Biochemist: A proline, perched where a loop meets a helix, marks this site on our target, a sea star PRELI/MSF1 domain-containing protein.

The target sequence is: MFEVIINHVYKFPFDLVVRTHFTKYPTNKEQNVIGMKTVEERIDRESGVEYKRRVATCKNILPSIFRKIQLLNEDAVYLEEETWHDRRGKRLTVKSRSLTWNKYADAWEESEYSICSENTNWTKLKQTGGLHIKGFGVFGGMIEMFLQGFANKGGLKAIRIMEELMTESISLRNFTRVGSSST

The starting minibinder, 66 residues long, is: MVARDIEQILQRYVSEDQGVPPGEVRFLDIYWDADTNEPLYRVRYGGVEHDISDEKDDRYLARADR

Computed backbone of the complex, before any changes:
């Protein structure tokens, strides 16, 4: 079993960060995420908190050797994401888990976005993820080590993708606004 | 058992591809390479470490099923 903790500050406004989170996939910047589908939405009228459940379709990135185990030889893997978006409190909570192979492995991620106390125009991210392999015999240790390396690099890549998309969004908006404000 | 099976497959591949004796090839690790977006096998032969692409070795992996 392993856990990873990431603390990061996006130097971007909370509303842009949240919008980018919901729109970033699929993208050519991440070939491993093939699709994203919203399967449930609710809003709490009293609090205004928006709940959303999405299912991501991803490539099976396991090495071919592990996929000789028939259970691991799936064409695609599915991840579930649940979000609680508190617009009033400027907070987004994200909880993700693997649906594929969930009988034999617990793979999960939890993220919280909030206003950065150092600059209210910035967004703080706290992310915790974990993996616990419950089966696969002698393969379990090798699979866990492989997935730990993948998860560590994946977390940093996701941050980079977010920053690239938000930078592109601001640059496009500034280009359009400069044209408009040439009064 | 499974690590030994992986090593035997890689020994066959490297011997056929590079001409080294199979017994010289040692399996070290399987890891994710973010630059190429693929799994790599790390092996040692000739006194140095080498990386083998999972996708490039598909024919030898298929032969191991026989």
């Amino acid at each position: 079993m392993f856990e990873v903790i990431i603390n990061h500050v996006y130097k971007f406004p909370f509303d842009l960060v949240v919008r980018t989170h919901f729109t970033k996939y699929p993208t050519n910047k991440e070939q491993n995420v093939i699709g994203m589908k919203t399967v449930e939405e609710r809003i709490d009228r009293e609090s205004g908190v928006e709940y959303k459940r999405r299912v991501a379709t991803c490539k099976n990135i396991l090495p071919s050797i592990f996929r000789k185990i028939q259970l691991l030889n799936e064409d695609a893997v599915y991840l579930e994401e649940e979000t609680w978006h508190d617009r009033r409190g400027k907070r987004l909570t994200v909880k993700s888990r693997s649906l594929t192979w969930n009988k034999y492995a617990d793979a999960w991620e939890e993220s919280e976005y909030s206003i950065c106390s150092e600059n209210t125009n910035w967004t703080k991210l706290k992310q915790t993820g974990g993996l616990h392999i419950k089966g696969f015999g002698v393969f379990g240790g090798m699979i866990e080590m492989f997935l730990q390396g993948f998860a560590n690099k994946g977390g940093l890549k996701a941050i980079r993708i977010m920053e690239e998309l938000m930078t592109e969004s601001i640059s496009l908006r500034n280009f359009t606004r400069v044209g408009s404000s040439s009064t | 058992m499974v690590a030994r099976d992986i090593e035997q497959i890689l020994q066959r591949y490297v011997s056929e591809d590079q001409g080294v004796p199979p017994g010289e090839v040692r399996f070290l690790d399987i890891y994710w390479d973010a630059d190429t977006n693929e799994p790599l096998y790390r092996v040692r032969y000739g006194g140095v470490e080498h990386d083998i692409s999972d996708e490039k070795d598909d024919r030898y992996l298929a032969r191991a099923d026989r």

Structural biologist: That is the target's Pro63. Every structure and binding effect we discuss is computed, not measured.

Biochemist: Does I6T with P39W give better affinity than the starting design has?

Structural biologist: No, far poorer predicted affinity, so the start remains the current lead. Binder Ile6, in the first helix, rests on target Ile65 and Met142, while binder Pro39, in the second strand, meets target Pro63 and Phe146. The mutant cannot be placed reliably, and either replacement could be responsible.

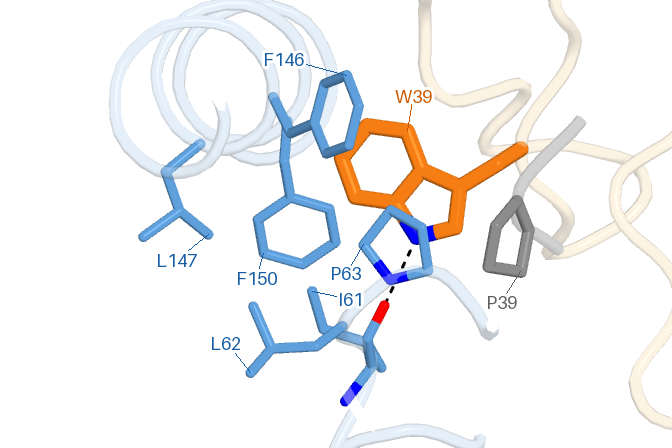
P39W, with the old side chain gray, the new one orange, and target residues including Pro63 and Phe146 blue. Here and below, any dashes link polar atoms that lie close in one sampled model; the text follows the consensus of the predictions, so the two can differ.

Biochemist: Does V2T reduce binding?

Structural biologist: No, predicted binding rises sharply, making this the current lead. Val2, in the binder's opening loop, touches target Val138, whereas threonine has no settled partner. Elsewhere, binder Ile9 gains target Ile65 and Lys68, and binder Tyr41 gains target Pro63, so the benefit may be indirect.

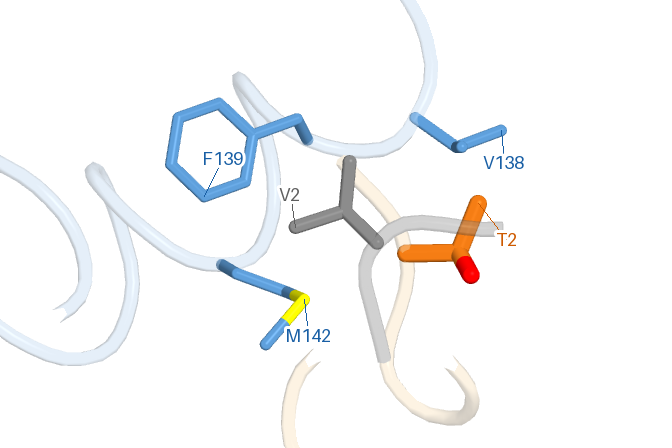
V2T, with target Val138, Phe139 and Met142.

Biochemist: What's the likely effect of Y41L?

Structural biologist: Likely a large loss in binding. Tyr41, on the binder's second strand, lies against target Pro63 and Ile65 and hydrogen-bonds to the target backbone at Ser64 and Ile65. Leucine lacks both ring and hydroxyl, which may be why no convincing complex emerges.

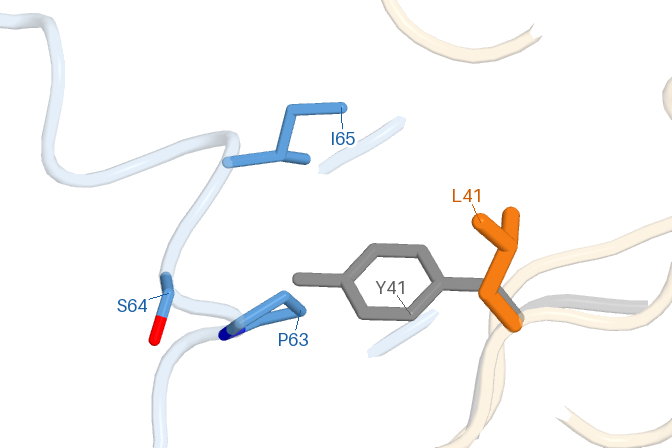
Y41L overlaid on the earlier design's pose, with target Pro63, Ser64 and Ile65.

Biochemist: Does P39T with V43I improve binding, or is it a liability?

Structural biologist: It's a predicted liability. In the binder's second strand, Thr39 keeps proline's contacts with target Pro63 and Phe146, and position 43 has no stable contact either way. Binder Trp32 shifts from target Ile61 toward Lys153 and Gly154, hinting at altered seating that I can't assign to one replacement.

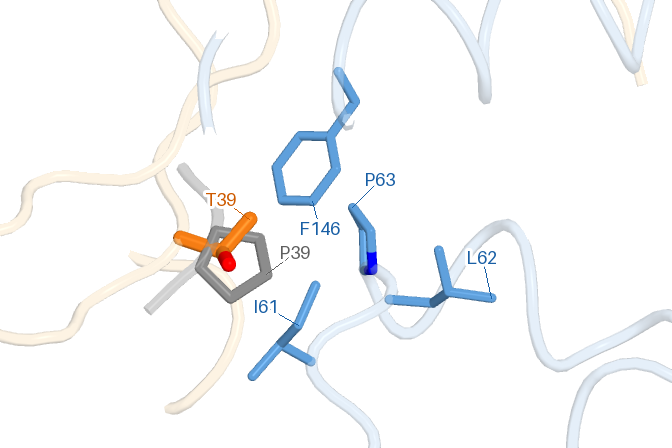
P39T, with target Ile61, Leu62, Pro63 and Phe146.

Biochemist: F27P with I30V: keep or toss, binding-wise?

Structural biologist: Toss; modelled binding worsens greatly. Both sit in the binder's first strand. Proline gives up phenylalanine's contact with target Met142, and the shorter valine retains target Pro63 and Phe146 but loses Phe66. Proline, lacking a backbone amide hydrogen, may also disrupt the strand.

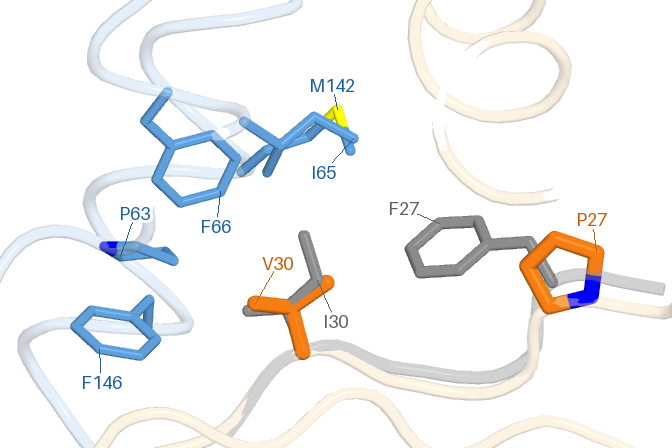
I30V and F27P, with target Pro63, Phe66, Met142 and Phe146.

Biochemist: Does W32R with N37D give better affinity than the current lead has?

Structural biologist: No, much poorer computed affinity, with no dependable placement. Trp32, on the binder's first strand, nestles against target Ile61, Phe146 and Phe150, and binder Asn37, on the second, hydrogen-bonds to target Gln31 and Asn32. Charged arginine probably suits that greasy patch badly, and aspartate's side chain cannot donate hydrogen bonds.

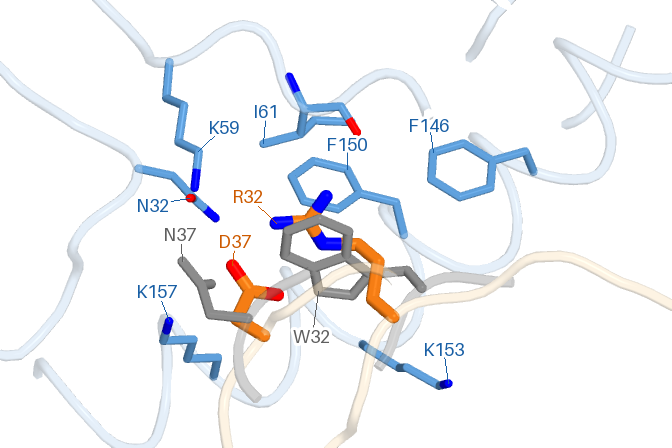
W32R and N37D overlaid on the earlier design's pose, with target Asn32, Ile61, Phe146 and Phe150.

Biochemist: Does A3Y with D58A reduce binding?

Structural biologist: No, it's predicted to increase it, and both replacements join the current lead. Position 3, in the binder's first helix, only grazes target Met142 before and after. In its second helix, Ala58 loses aspartate's hydrogen bond to target Ser64. These contacts don't explain the gain.

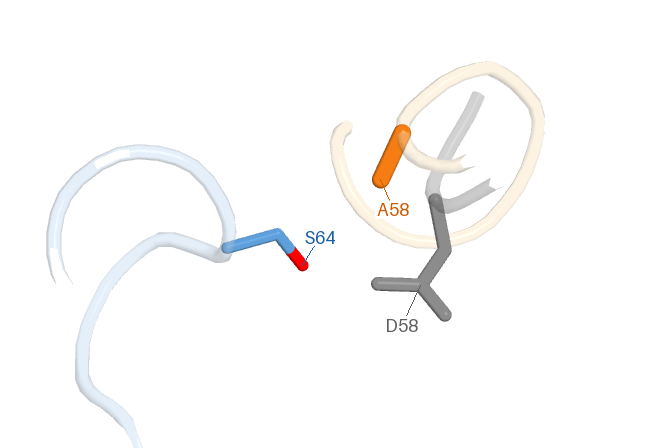
D58A, with target Ser64.

Biochemist: What should we expect from W32Q?

Structural biologist: Likely a steep loss in binding, with no trustworthy bound arrangement. Binder Trp32 covers target Asn32, Ile61, Phe146 and Phe150 and makes a backbone hydrogen bond with target Lys153. Glutamine is smaller and polar, so this lone replacement suggests the broad aromatic surface matters.

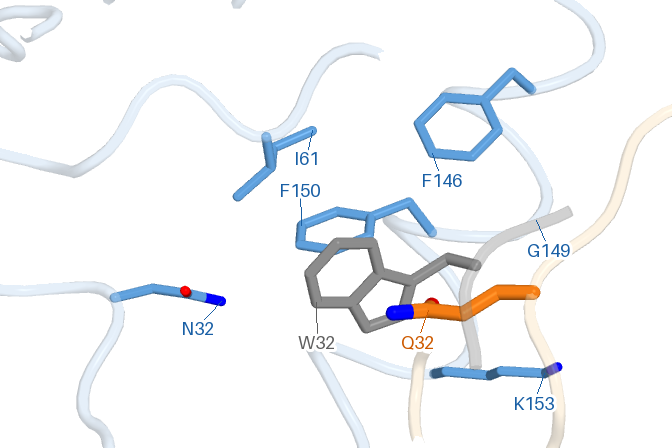
W32Q, with target Asn32, Ile61, Phe146, Phe150 and Lys153.

Biochemist: Does I6V with D57I help binding, or is it a liability?

Structural biologist: It improves predicted binding and becomes the current lead. Binder Val6 still meets target Ile65 and Met142. In the binder's second helix, Ile57 reaches target Ile65 where aspartate had no lasting contact, and binder Leu61 gains packing against target Ser64 and Lys68. Extra hydrophobic coverage plausibly helps, though the replacements come together.

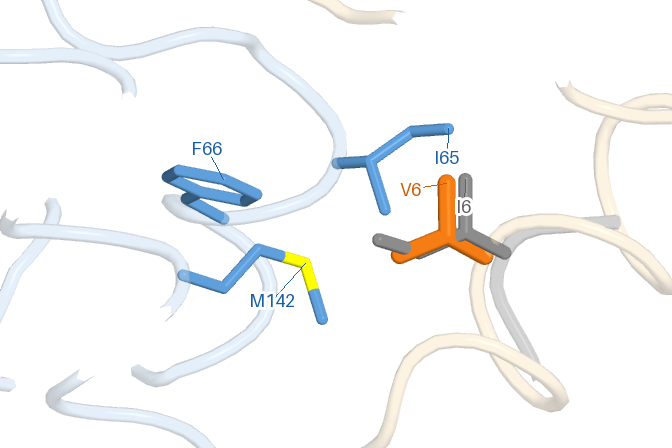
I6V, with target Ile65, Phe66 and Met142.

Biochemist: T2I: keep or toss?

Structural biologist: Toss; computed binding worsens. Binder Thr2 skims target Val138 and Met142, and isoleucine merely skims target Phe139 and Met142. Such faint contacts explain little, but threonine outperforms both valine and isoleucine, suggesting that this loop position prefers some polarity.

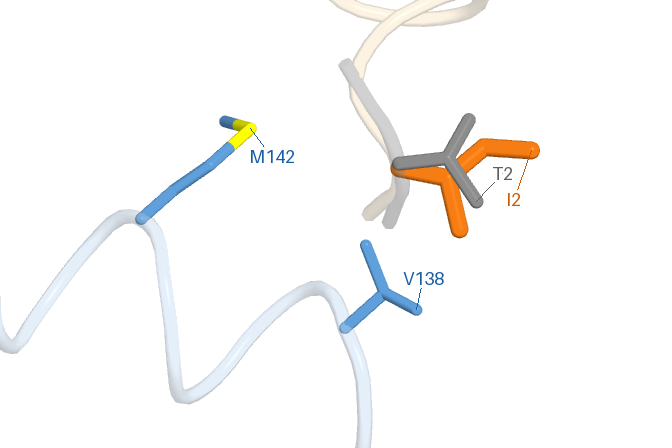
T2I, with target Val138 and Met142.

Biochemist: Does V6I with K56E beat the current lead's affinity?

Structural biologist: No, predicted affinity is about equal, so neither is carried forward. Binder Ile6 touches target Ile65 and Met142 just as valine does, and position 56, in the binder's second helix, finds no regular partner with either charge. That hints, without proof, that D57I drives the earlier gain.

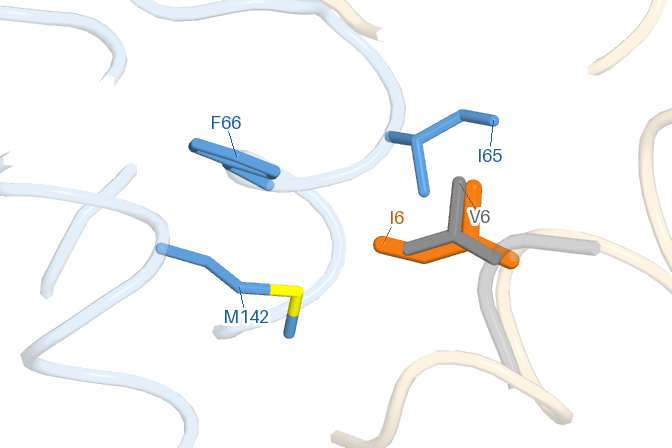
V6I, with target Ile65, Phe66 and Met142.

Biochemist: Does V6F with D65Q reduce binding?

Structural biologist: Yes, in the prediction it does. Binder Phe6 adds target Phe66 and Phe139 to valine's contacts, but binder Met1 loses both, along with target Ile65. The ring may crowd the methionine out. Binder position 65, in the second helix, holds no consistent contact either way.

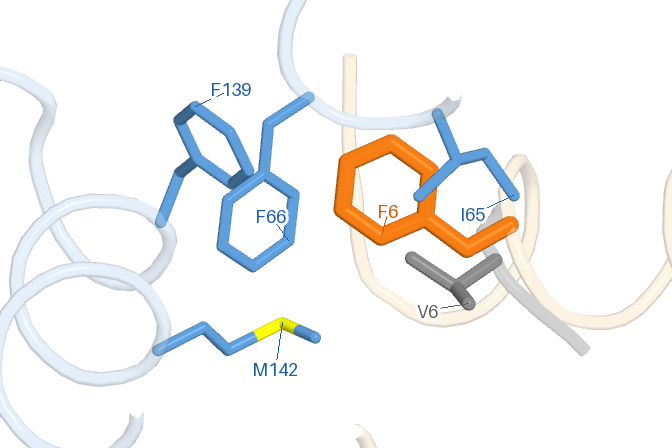
V6F, with target Ile65, Phe66, Phe139 and Met142.

Biochemist: What's the likely effect of V6T with W32Y?

Structural biologist: A loss in binding is expected. Binder Thr6 keeps target Met142 but loses Ile65, and binder Met1 loses target Phe66. Binder Tyr32 preserves tryptophan's hydrophobic partners and hydrogen-bonds to target Asn32. The cost could come from threonine's polarity, the smaller ring, or both.

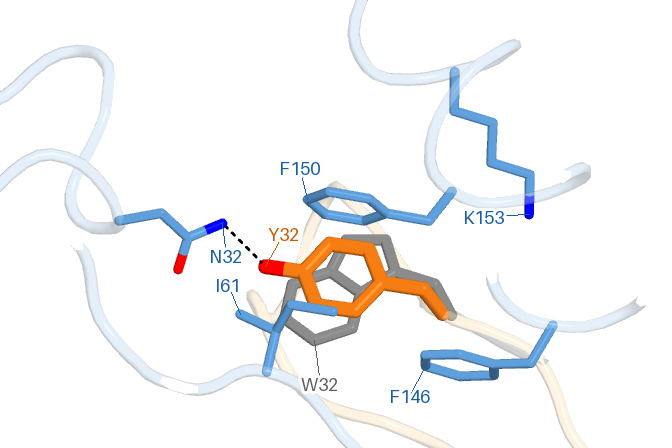
W32Y, with target Asn32, Ile61, Phe146 and Phe150.

Biochemist: Is D54S an improvement or a liability?

Structural biologist: A severe predicted liability. Asp54, in the binder's second helix, sits against target Pro63 and Ser64, hydrogen-bonding to that serine's backbone and side chain. A shorter, uncharged residue probably cannot make both bonds, and the mutant has no reliable docking position.

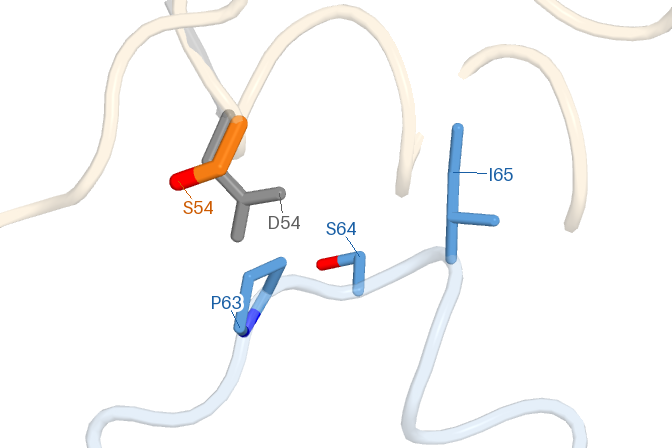
D54S overlaid on the earlier design's pose, with target Pro63, Ser64 and Ile65.

Biochemist: M1F with N37S: keep or toss, binding-wise?

Structural biologist: Toss; modelled binding weakens. Binder Met1 lies against target Ile65, Phe66 and Phe139, and phenylalanine trades target Phe66 for Lys68 and Ile69. Binder Ser37 loses asparagine's hydrogen bonds to target Gln31 and Asn32, only brushing target Lys157. Either change could account for it.

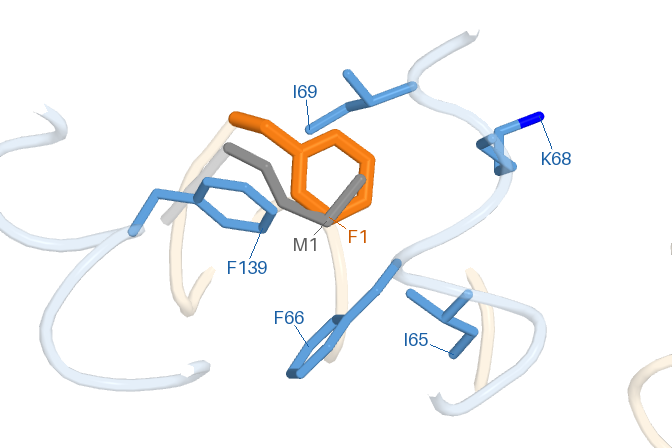
M1F, with target Ile65, Phe66, Lys68, Ile69 and Phe139.

Biochemist: Which design comes out best overall?

Structural biologist: The one carrying V2T, A3Y, I6V, D57I and D58A. It is predicted to bind far better than the start, with a confidently modelled interface.

Its sequence is: MTYRDVEQILQRYVSEDQGVPPGEVRFLDIYWDADTNEPLYRVRYGGVEHDISDEKIARYLARADR

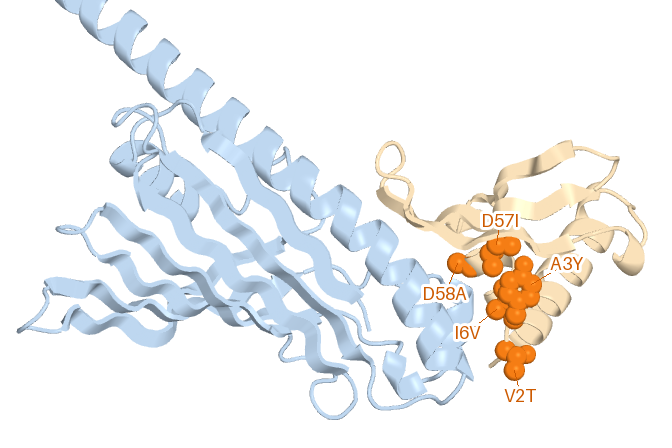
The final complex, with the target pale blue, the binder pale orange, and side chains that differ from the start as orange spheres.

Biochemist: So what does this target want from a binder?

Structural biologist: The predictions favor hydrophobic coverage edged with hydrogen bonds. Single replacements make the clearest case for three binder residues: Trp32, a broad aromatic over target Ile61, Phe146 and Phe150; Tyr41, combining packing with bonds to the target backbone; and Asp54, accepting hydrogen bonds from target Ser64.

Paired replacements support the rest less directly. On the binder, they favor flexible Met1, valine or isoleucine at position 6, and Ile57, all around target Ile65. They also favor binder Ile30 and Pro39 against target Pro63 and Phe146, and binder Asn37 bonding to target Gln31 and Asn32.

Binder position 2 fares best with threonine despite minimal contact. The predictions argue against hydrophobic branches there, nonaromatic polar residues at 32, and shorter side chains at 41 or 54. More tentatively, they disfavor bulky or polar residues at 6 and proline in the first strand.